Researcher: A phenylalanine juts from a helix of the Blautia DUF4268 domain-containing protein, one turn from a tryptophan. An 83-residue minibinder is modelled against this site.

The target sequence is MESCIKILFSDANFSRIFNKRKPTTDHWMDFSIGSSACHIAVSQIQKRKAVDVELYINDDKELFKSLFAHKDEIEKNMEMELEWKELPERKASRILIEKTVDLDDRATWPEQFDYIMDTCIKMKRAFKRYL

The starting binder is MLTEEEEKELFKYQVYLFLGQEPLRRAIREGKDEEEVRKEIEYIAELMARAFAKTLGLSEEEKEEKRRLYRRWIDEIIEELRQ

Predicted starting complex, target first:
């Protein structure tokens, strides 16, 4: 099946229907990883033109430290380098990876979907055994 | 592996993230652009099915099963937006 099933769309027609991007903030989604202490979050960040996928730890610095002790193994299993943000001045800690992409360029949508799916599945697999 | 419920949540998230919940709601409730909106959601469904198939090595038959599943979820999203 071809991607052209979508599609009758010029950028102008798309913009007419969907043109009200908020000038604002990141959007995110959460899904469970099997622990009440953390979840996987996906965010688009319009100002940086980026997609973040992160393990968000609500309020558990001991969990963060425990996971950090396995950093090399986790990153090896994911085949990715992560940013490990304990954030001692805040309740939450975050372990994330970010992809720069022009969020408003529809030509980038296929790579965004591939990235989100691949990263979420890898993160769930890599972190679950330590929770 | 994502559960089916997690996959559904991801699908809805991507629809709302890429298209905007308020523009979708407006188009559906006014009725003028509903078919165009449906086709755009179908494109997102195709992108997600493709990404899922690449990540998990799905056969074409398994990918088509995903497409059928996502079509049901499109109907649910549109009905939810209609109110």
């Amino acid at each position: 099946m071809e991607s052209c099933i979508k599609i009758l769309f010029s950028d102008a027609n798309f913009s007419r229907i969907f043109n009200k991007r908020k000038p604002t903030t990141d959007h995110w989604m959460d899904f469970s990883i099997g622990s009440s202490a953390c979840h996987i979050a996906v965010s688009q960040i319009q100002k940086r033109k980026a997609v973040d996928v992160e393990l968000y730890i609500n309020d558990d610095k001991e969990l963060f430290k425990s996971l950090f002790a396995h950093k090399d193994e986790i990153e090896k299993n994911m085949e990715m380098e992560l940013e490990w943000k304990e954030l001692p001045e805040r309740k939450a800690s975050r372990i994330l990876i970010e992809k720069t992409v022009d969020l408003d360029d529809r030509a980038t949508w296929p790579e965004q979907f591939d990235y989100i799916m691949d990263t979420c599945i890898k993160m769930k697999r890599a972190f679950k055994r330590y929770l | 592996m994502l559960t089916e419920e997690e996959e559904k949540e991801l699908f809805k998230y991507q629809v709302y993230l890429f298209l905007g919940q308020e523009p979708l709601r407006r188009a559906i409730r006014e009725g003028k652009d509903e078919e165009e909106v449906r086709k755009e959601i179908e494109y997102i469904a195709e992108l997600m099915a493709r990404a899922f198939a690449k990540t998990l090595g799905l056969s074409e038959e398994e990918k088509e099963e995903k497409r059928r599943l996502y079509r049901r979820w499109i109907d649910e999203i549109i009905e939810e937006l209609r109110q």

Modeller: The structures are computed, and every statement about binding is a prediction from scoring a modelled interface, not a measurement.

Researcher: The first candidate carries binder mutations Y13I, Q14L and D33Y. Y13 touches target W28, M29 and V42, Q14 meets target F113, and D33 pairs with target R16. What happens?

Modeller: Predicted affinity increases greatly, making this the baseline. I13 lies against target M29, D30 and F31, L14 against F113 and I116, and Y33 against D11 and F14. Leucine probably suits its nonpolar patch better than glutamine, though the mutations are not separated here.

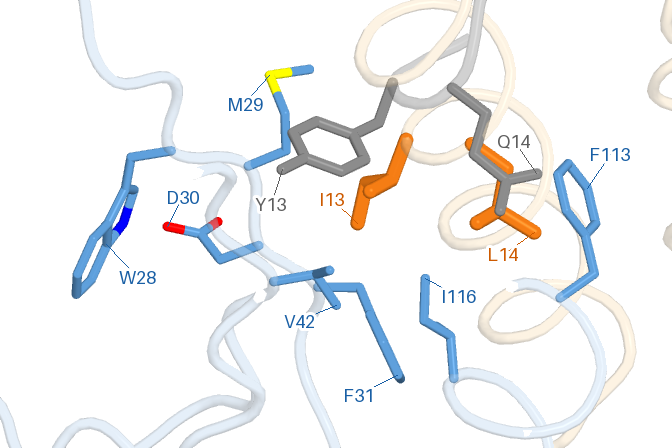
Y13I and Q14L near target M29, F31, F113 and I116, with old side chains gray, new ones orange and target residues blue. Each close-up shows one of several predicted models, with close polar atoms joined by dashes; the text follows the consensus of the predictions, so the two can differ.

Researcher: What about I13M, G20N and Y43F? I13 covers target M29 through F31, G20 grazes target R21, and Y43 contacts target M1, R106 and W109.

Modeller: Predicted affinity holds steady, so the baseline stays. M13 touches target M29 and V42, N20 hydrogen-bonds to the target's R21 backbone, and F43 keeps R106 and W109. The hydroxyl at 43 seems dispensable.

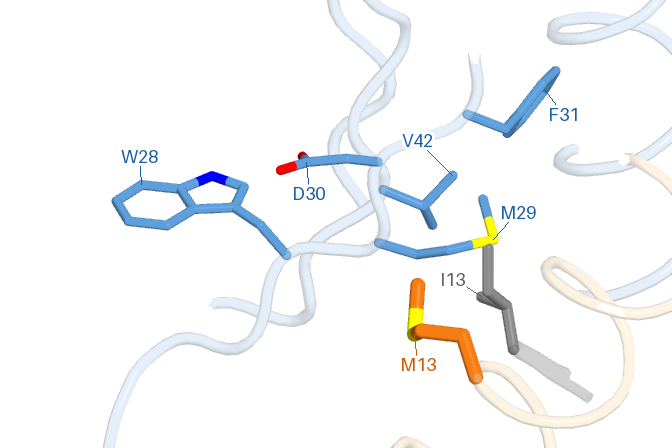
I13M beside target M29, F31 and V42.

Researcher: And R26F with I44D? R26 rests on target I17, and I44 on target W109 and F113.

Modeller: The score is about level, and neither is kept. F26 has no lasting contact, while D44 retains F113. The contacts don't explain why a charge is tolerated there.

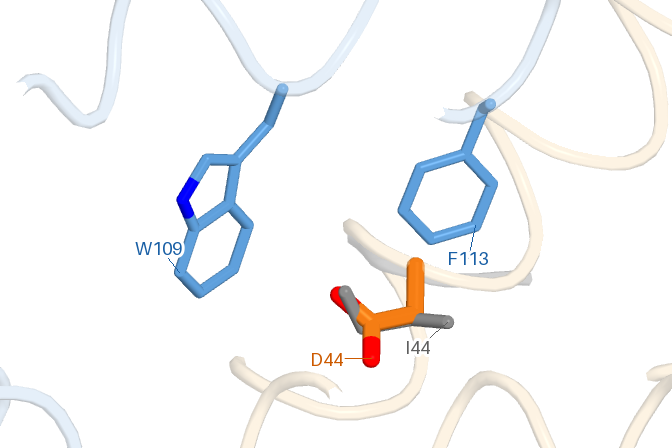
I44D beside target W109 and F113.

Researcher: Next come F18L, Y33L and L47W. F18 nestles among target L103, W109, Q112, F113 and I116. Y33 meets target D11 and F14, and L47 meets W109, P110 and F113.

Modeller: This is predicted to weaken binding and is dropped. The binder shifts, L18 loses Q112 and I116, L33 moves to target I17, and W47 trades W109 for target M1. Leucine at 18 may underfill the ring's space, but the bulky tryptophan could also matter.

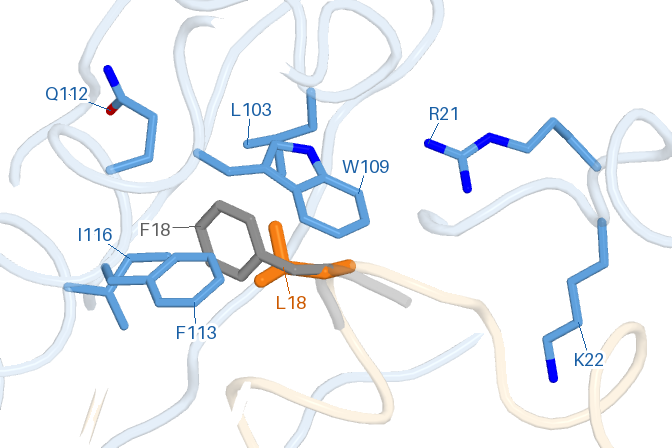
F18L among target L103, W109, Q112, F113 and I116.

Researcher: What does E40L do alone? E40, on the binder's third helix, touches target L8 and forms a salt bridge with R106.

Modeller: Expected affinity is essentially unchanged, and E40 stays. L40 contacts target I5, L8, F9, F14 and F18, so nonpolar packing perhaps offsets the lost salt bridge.

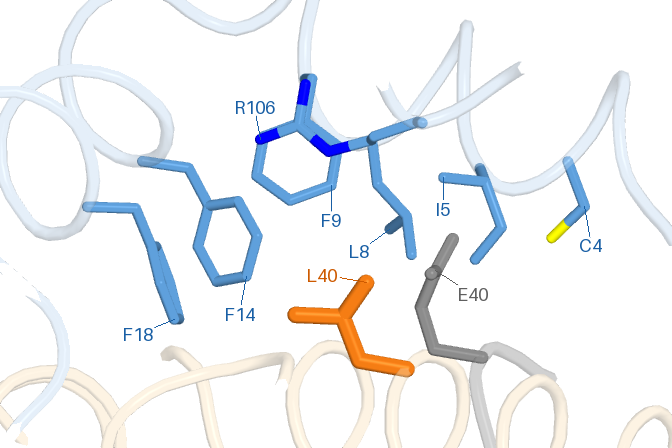
E40L near target L8, F9, F14 and R106.

Researcher: And F18Y, which adds a hydroxyl to the first-helix ring lying against target W109, Q112 and F113?

Modeller: It is expected to enhance affinity and joins the baseline. Y18 keeps most of the packing and hydrogen-bonds to Q112. Tyrosine likely suits a nonpolar hollow with a polar rim.

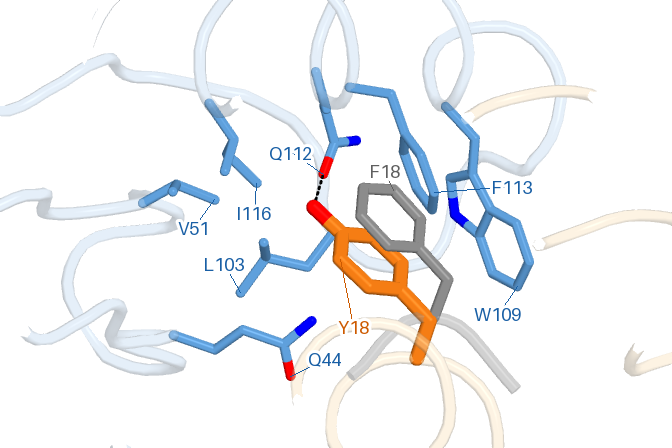
F18Y among target W109, Q112, F113 and I116.

Researcher: How about I13V and R26E? I13 now touches target M29 and D30, while R26 only brushes target I17.

Modeller: They tie with the baseline by the score and are left out. V13 adds target V42, and E26 forms a salt bridge with target K20. Water may compete for those charges, limiting any benefit.

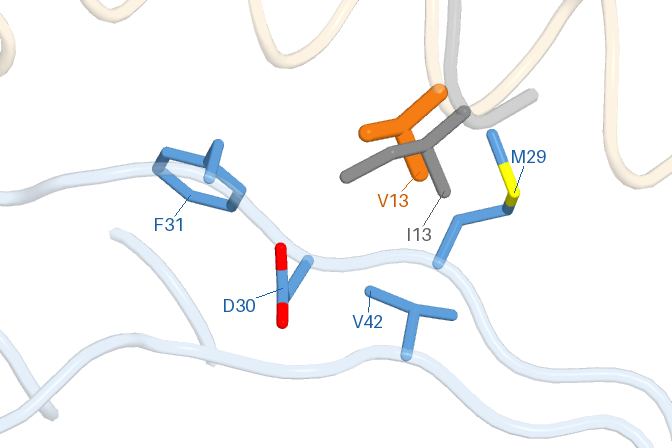
I13V beside target M29, D30, F31 and V42.

Researcher: Consider L14Q and E36D. L14 sits against target F113 and I116, and E36 against target L8.

Modeller: Predicted affinity decreases sharply, so the baseline stands. D36 still touches L8, but Q14 loses I116. Together with the first candidate, this suggests that position 14 needs a hydrophobic side chain, since burying an unpaired amide is costly.

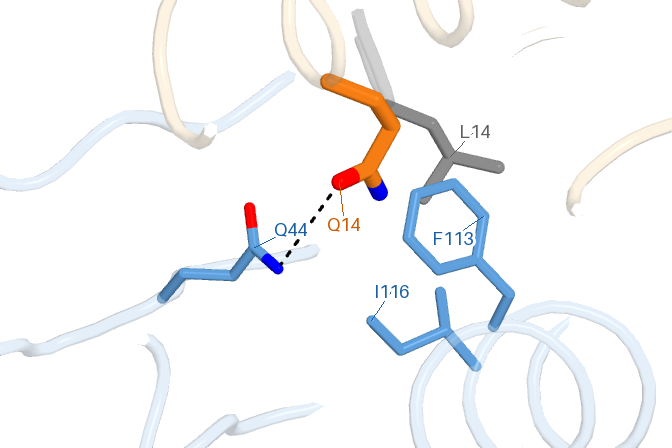
L14Q near target Q44, F113 and I116.

Researcher: What of E6V, Y16I and I44R? E6 forms a salt bridge with target K124, Y16 leans on target M29, and I44 on W109 and F113.

Modeller: The candidate is far inferior by the score and is discarded. The binder shifts, and none of the new side chains holds a contact. The lost salt bridge is a plausible cause, as is lost packing at either other position.

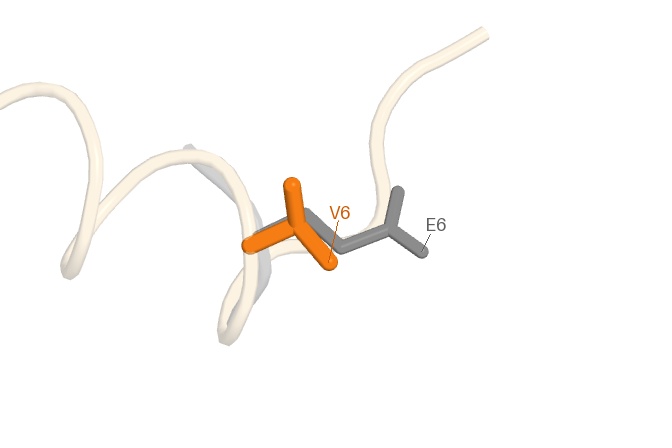
E6V, with the old binder overlaid on the new pose and no target residue near enough to draw.

Researcher: And L24M, where the second-helix leucine touches target F18?

Modeller: No real change in binding is predicted, so L24 remains. Methionine meets the same ring, apparently as an equivalent nonpolar partner.

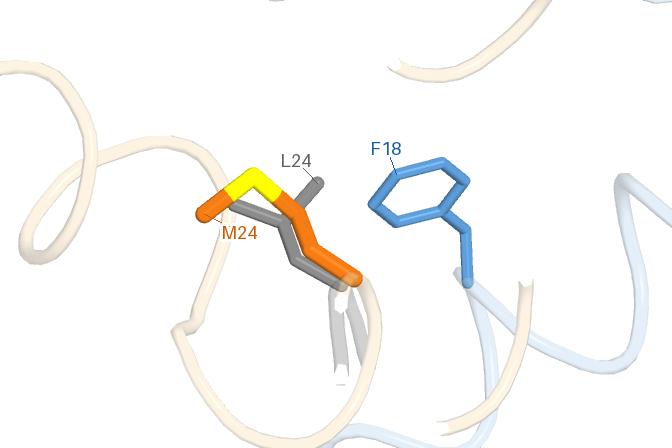
L24M beside target F18.

Researcher: Take L2F, L14F and Y18V. L2 contacts target F31 and I121, L14 contacts F113 and I116, and Y18 hydrogen-bonds to target Q112.

Modeller: These are expected to reduce affinity and are not retained. F2 adds target K124 and the binder's F14 adds target M117, but V18 loses Q112 and I116. As with leucine earlier, the missing ring at 18 is the likeliest reason.

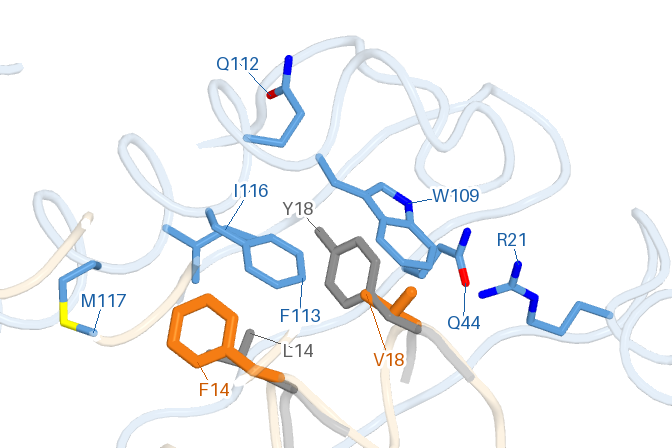
Y18V and L14F near target Q112, F113, I116 and M117.

Researcher: Y33D restores the starting residue in a binder loop, where Y33 touches target F14. Does it matter?

Modeller: Predicted affinity is about the same, and the baseline keeps Y33. D33 regains its salt bridge with target R16. The first candidate's gain therefore probably comes from the first helix.

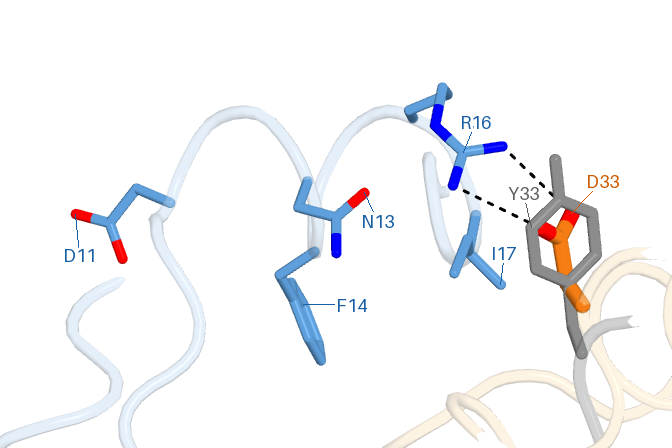
Y33D near target F14, R16 and I17.

Researcher: What about A27L with Y43F? A27 has no stable partner, and Y43 rests on target W109.

Modeller: The pair is neutral by the score and is set aside. L27 reaches target F14, I17 and F18, and F43 adds target M1 and R106. Binder P23 and L24 lose target F18, so packing may simply be redistributed.

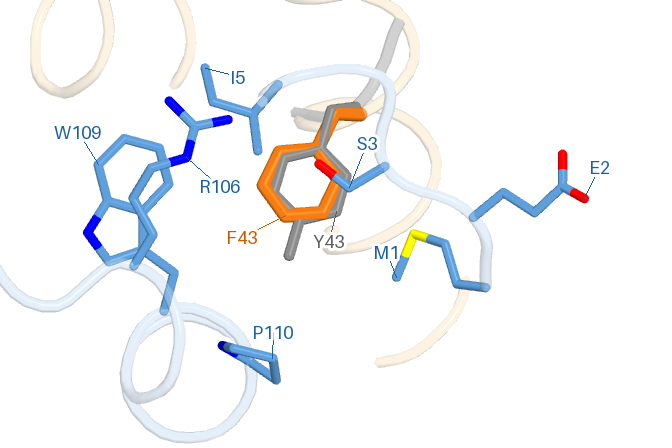
Y43F near target M1, R106 and W109.

Researcher: And M1K with L14F? The binder's M1 backbone hydrogen-bonds to target K124, while L14 meets target F113 and I116.

Modeller: Modelled binding is comparable, leaving the baseline in place. K1 keeps that bond and touches target I121, but nears the like charge of target R125. Phenylalanine at 14 keeps leucine's partners, suggesting either hydrophobic residue fits.

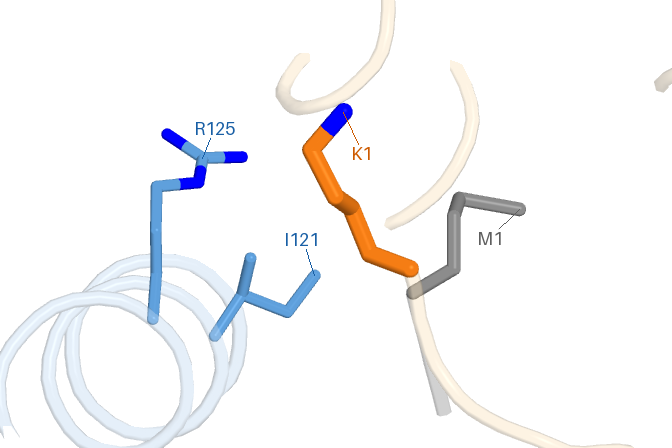
M1K beside target I121 and R125.

Researcher: How do A51Y and K54N fare? On the third helix, A51 touches target F113 and M117, and K54 pairs with target D114.

Modeller: They are predicted to strengthen binding, and both enter the baseline. Y51 spans target D114, M117, D118 and I121 and hydrogen-bonds to D118, while N54 has no lasting contact. The tyrosine's reach plausibly outweighs the lost salt bridge, though neither mutation appears alone.

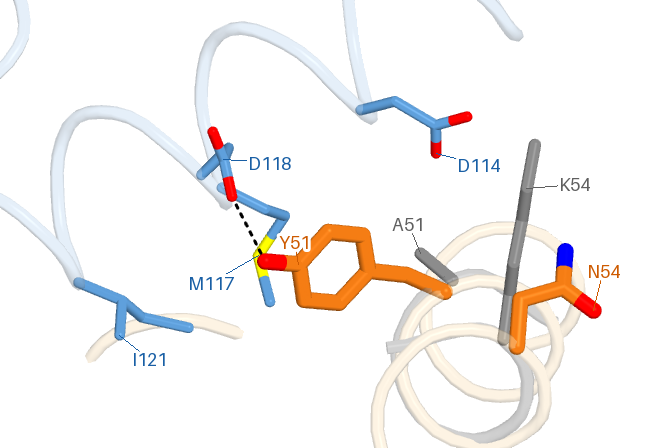
A51Y and K54N near target D114, M117, D118 and I121, with the old binder overlaid on the new pose.

Researcher: What about E6R, F52V and E80L? E6 pairs with target K124, F52 covers target M117 and I121, and E80 has no target partner.

Modeller: Predicted affinity decreases steeply, and the candidate is dropped. The binder shifts, and none of the new residues keeps a contact. Arginine may be repelled by K124, and valine may be too short to replace the ring.

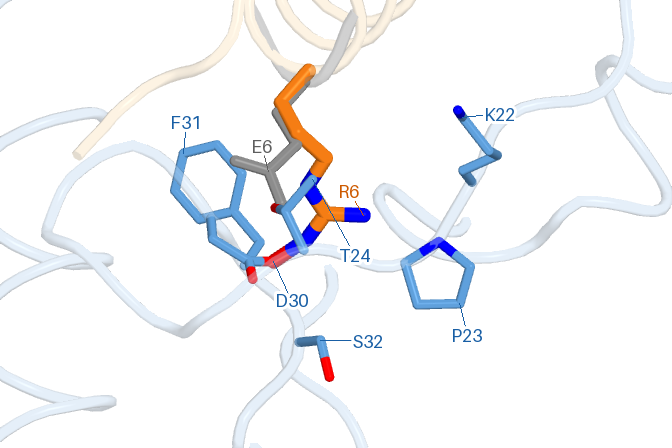
E6R near target D30, F31 and S32, with the old binder overlaid on the new pose.

Researcher: Which design ranks highest overall?

Modeller: The one carrying Y13I, Q14L, F18Y, D33Y, A51Y and K54N. It is far superior to the start by the score, and its interface is confidently predicted.

Its sequence is MLTEEEEKELFKILVYLYLGQEPLRRAIREGKYEEEVRKEIEYIAELMARYFANTLGLSEEEKEEKRRLYRRWIDEIIEELRQ

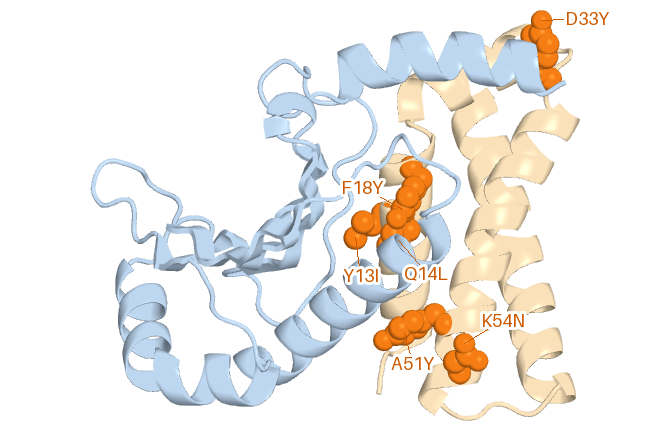
The final complex, with the target pale blue, the binder pale orange and side chains that differ from the start as orange spheres.

Researcher: So what does this target want from a binder?

Modeller: The predictions favor nonpolar cover over target W109, F113, I116, M117 and I121, with polar partners at the edges. On the binder, that means leucine or phenylalanine at 14, tyrosine at 18 reaching target Q112, and probably tyrosine at 51 reaching target D118. They also favor keeping E6 opposite target K124, along with the rings of Y16 and F52, though that evidence comes from combined mutations.

Binder positions 24, 26, 33, 40 and 43 accept substitutions without a predicted gain. The changes to avoid appear to be a polar residue at 14, a smaller aliphatic one at 18, and combinations that remove the acid at 6 along with hydrophobic contacts.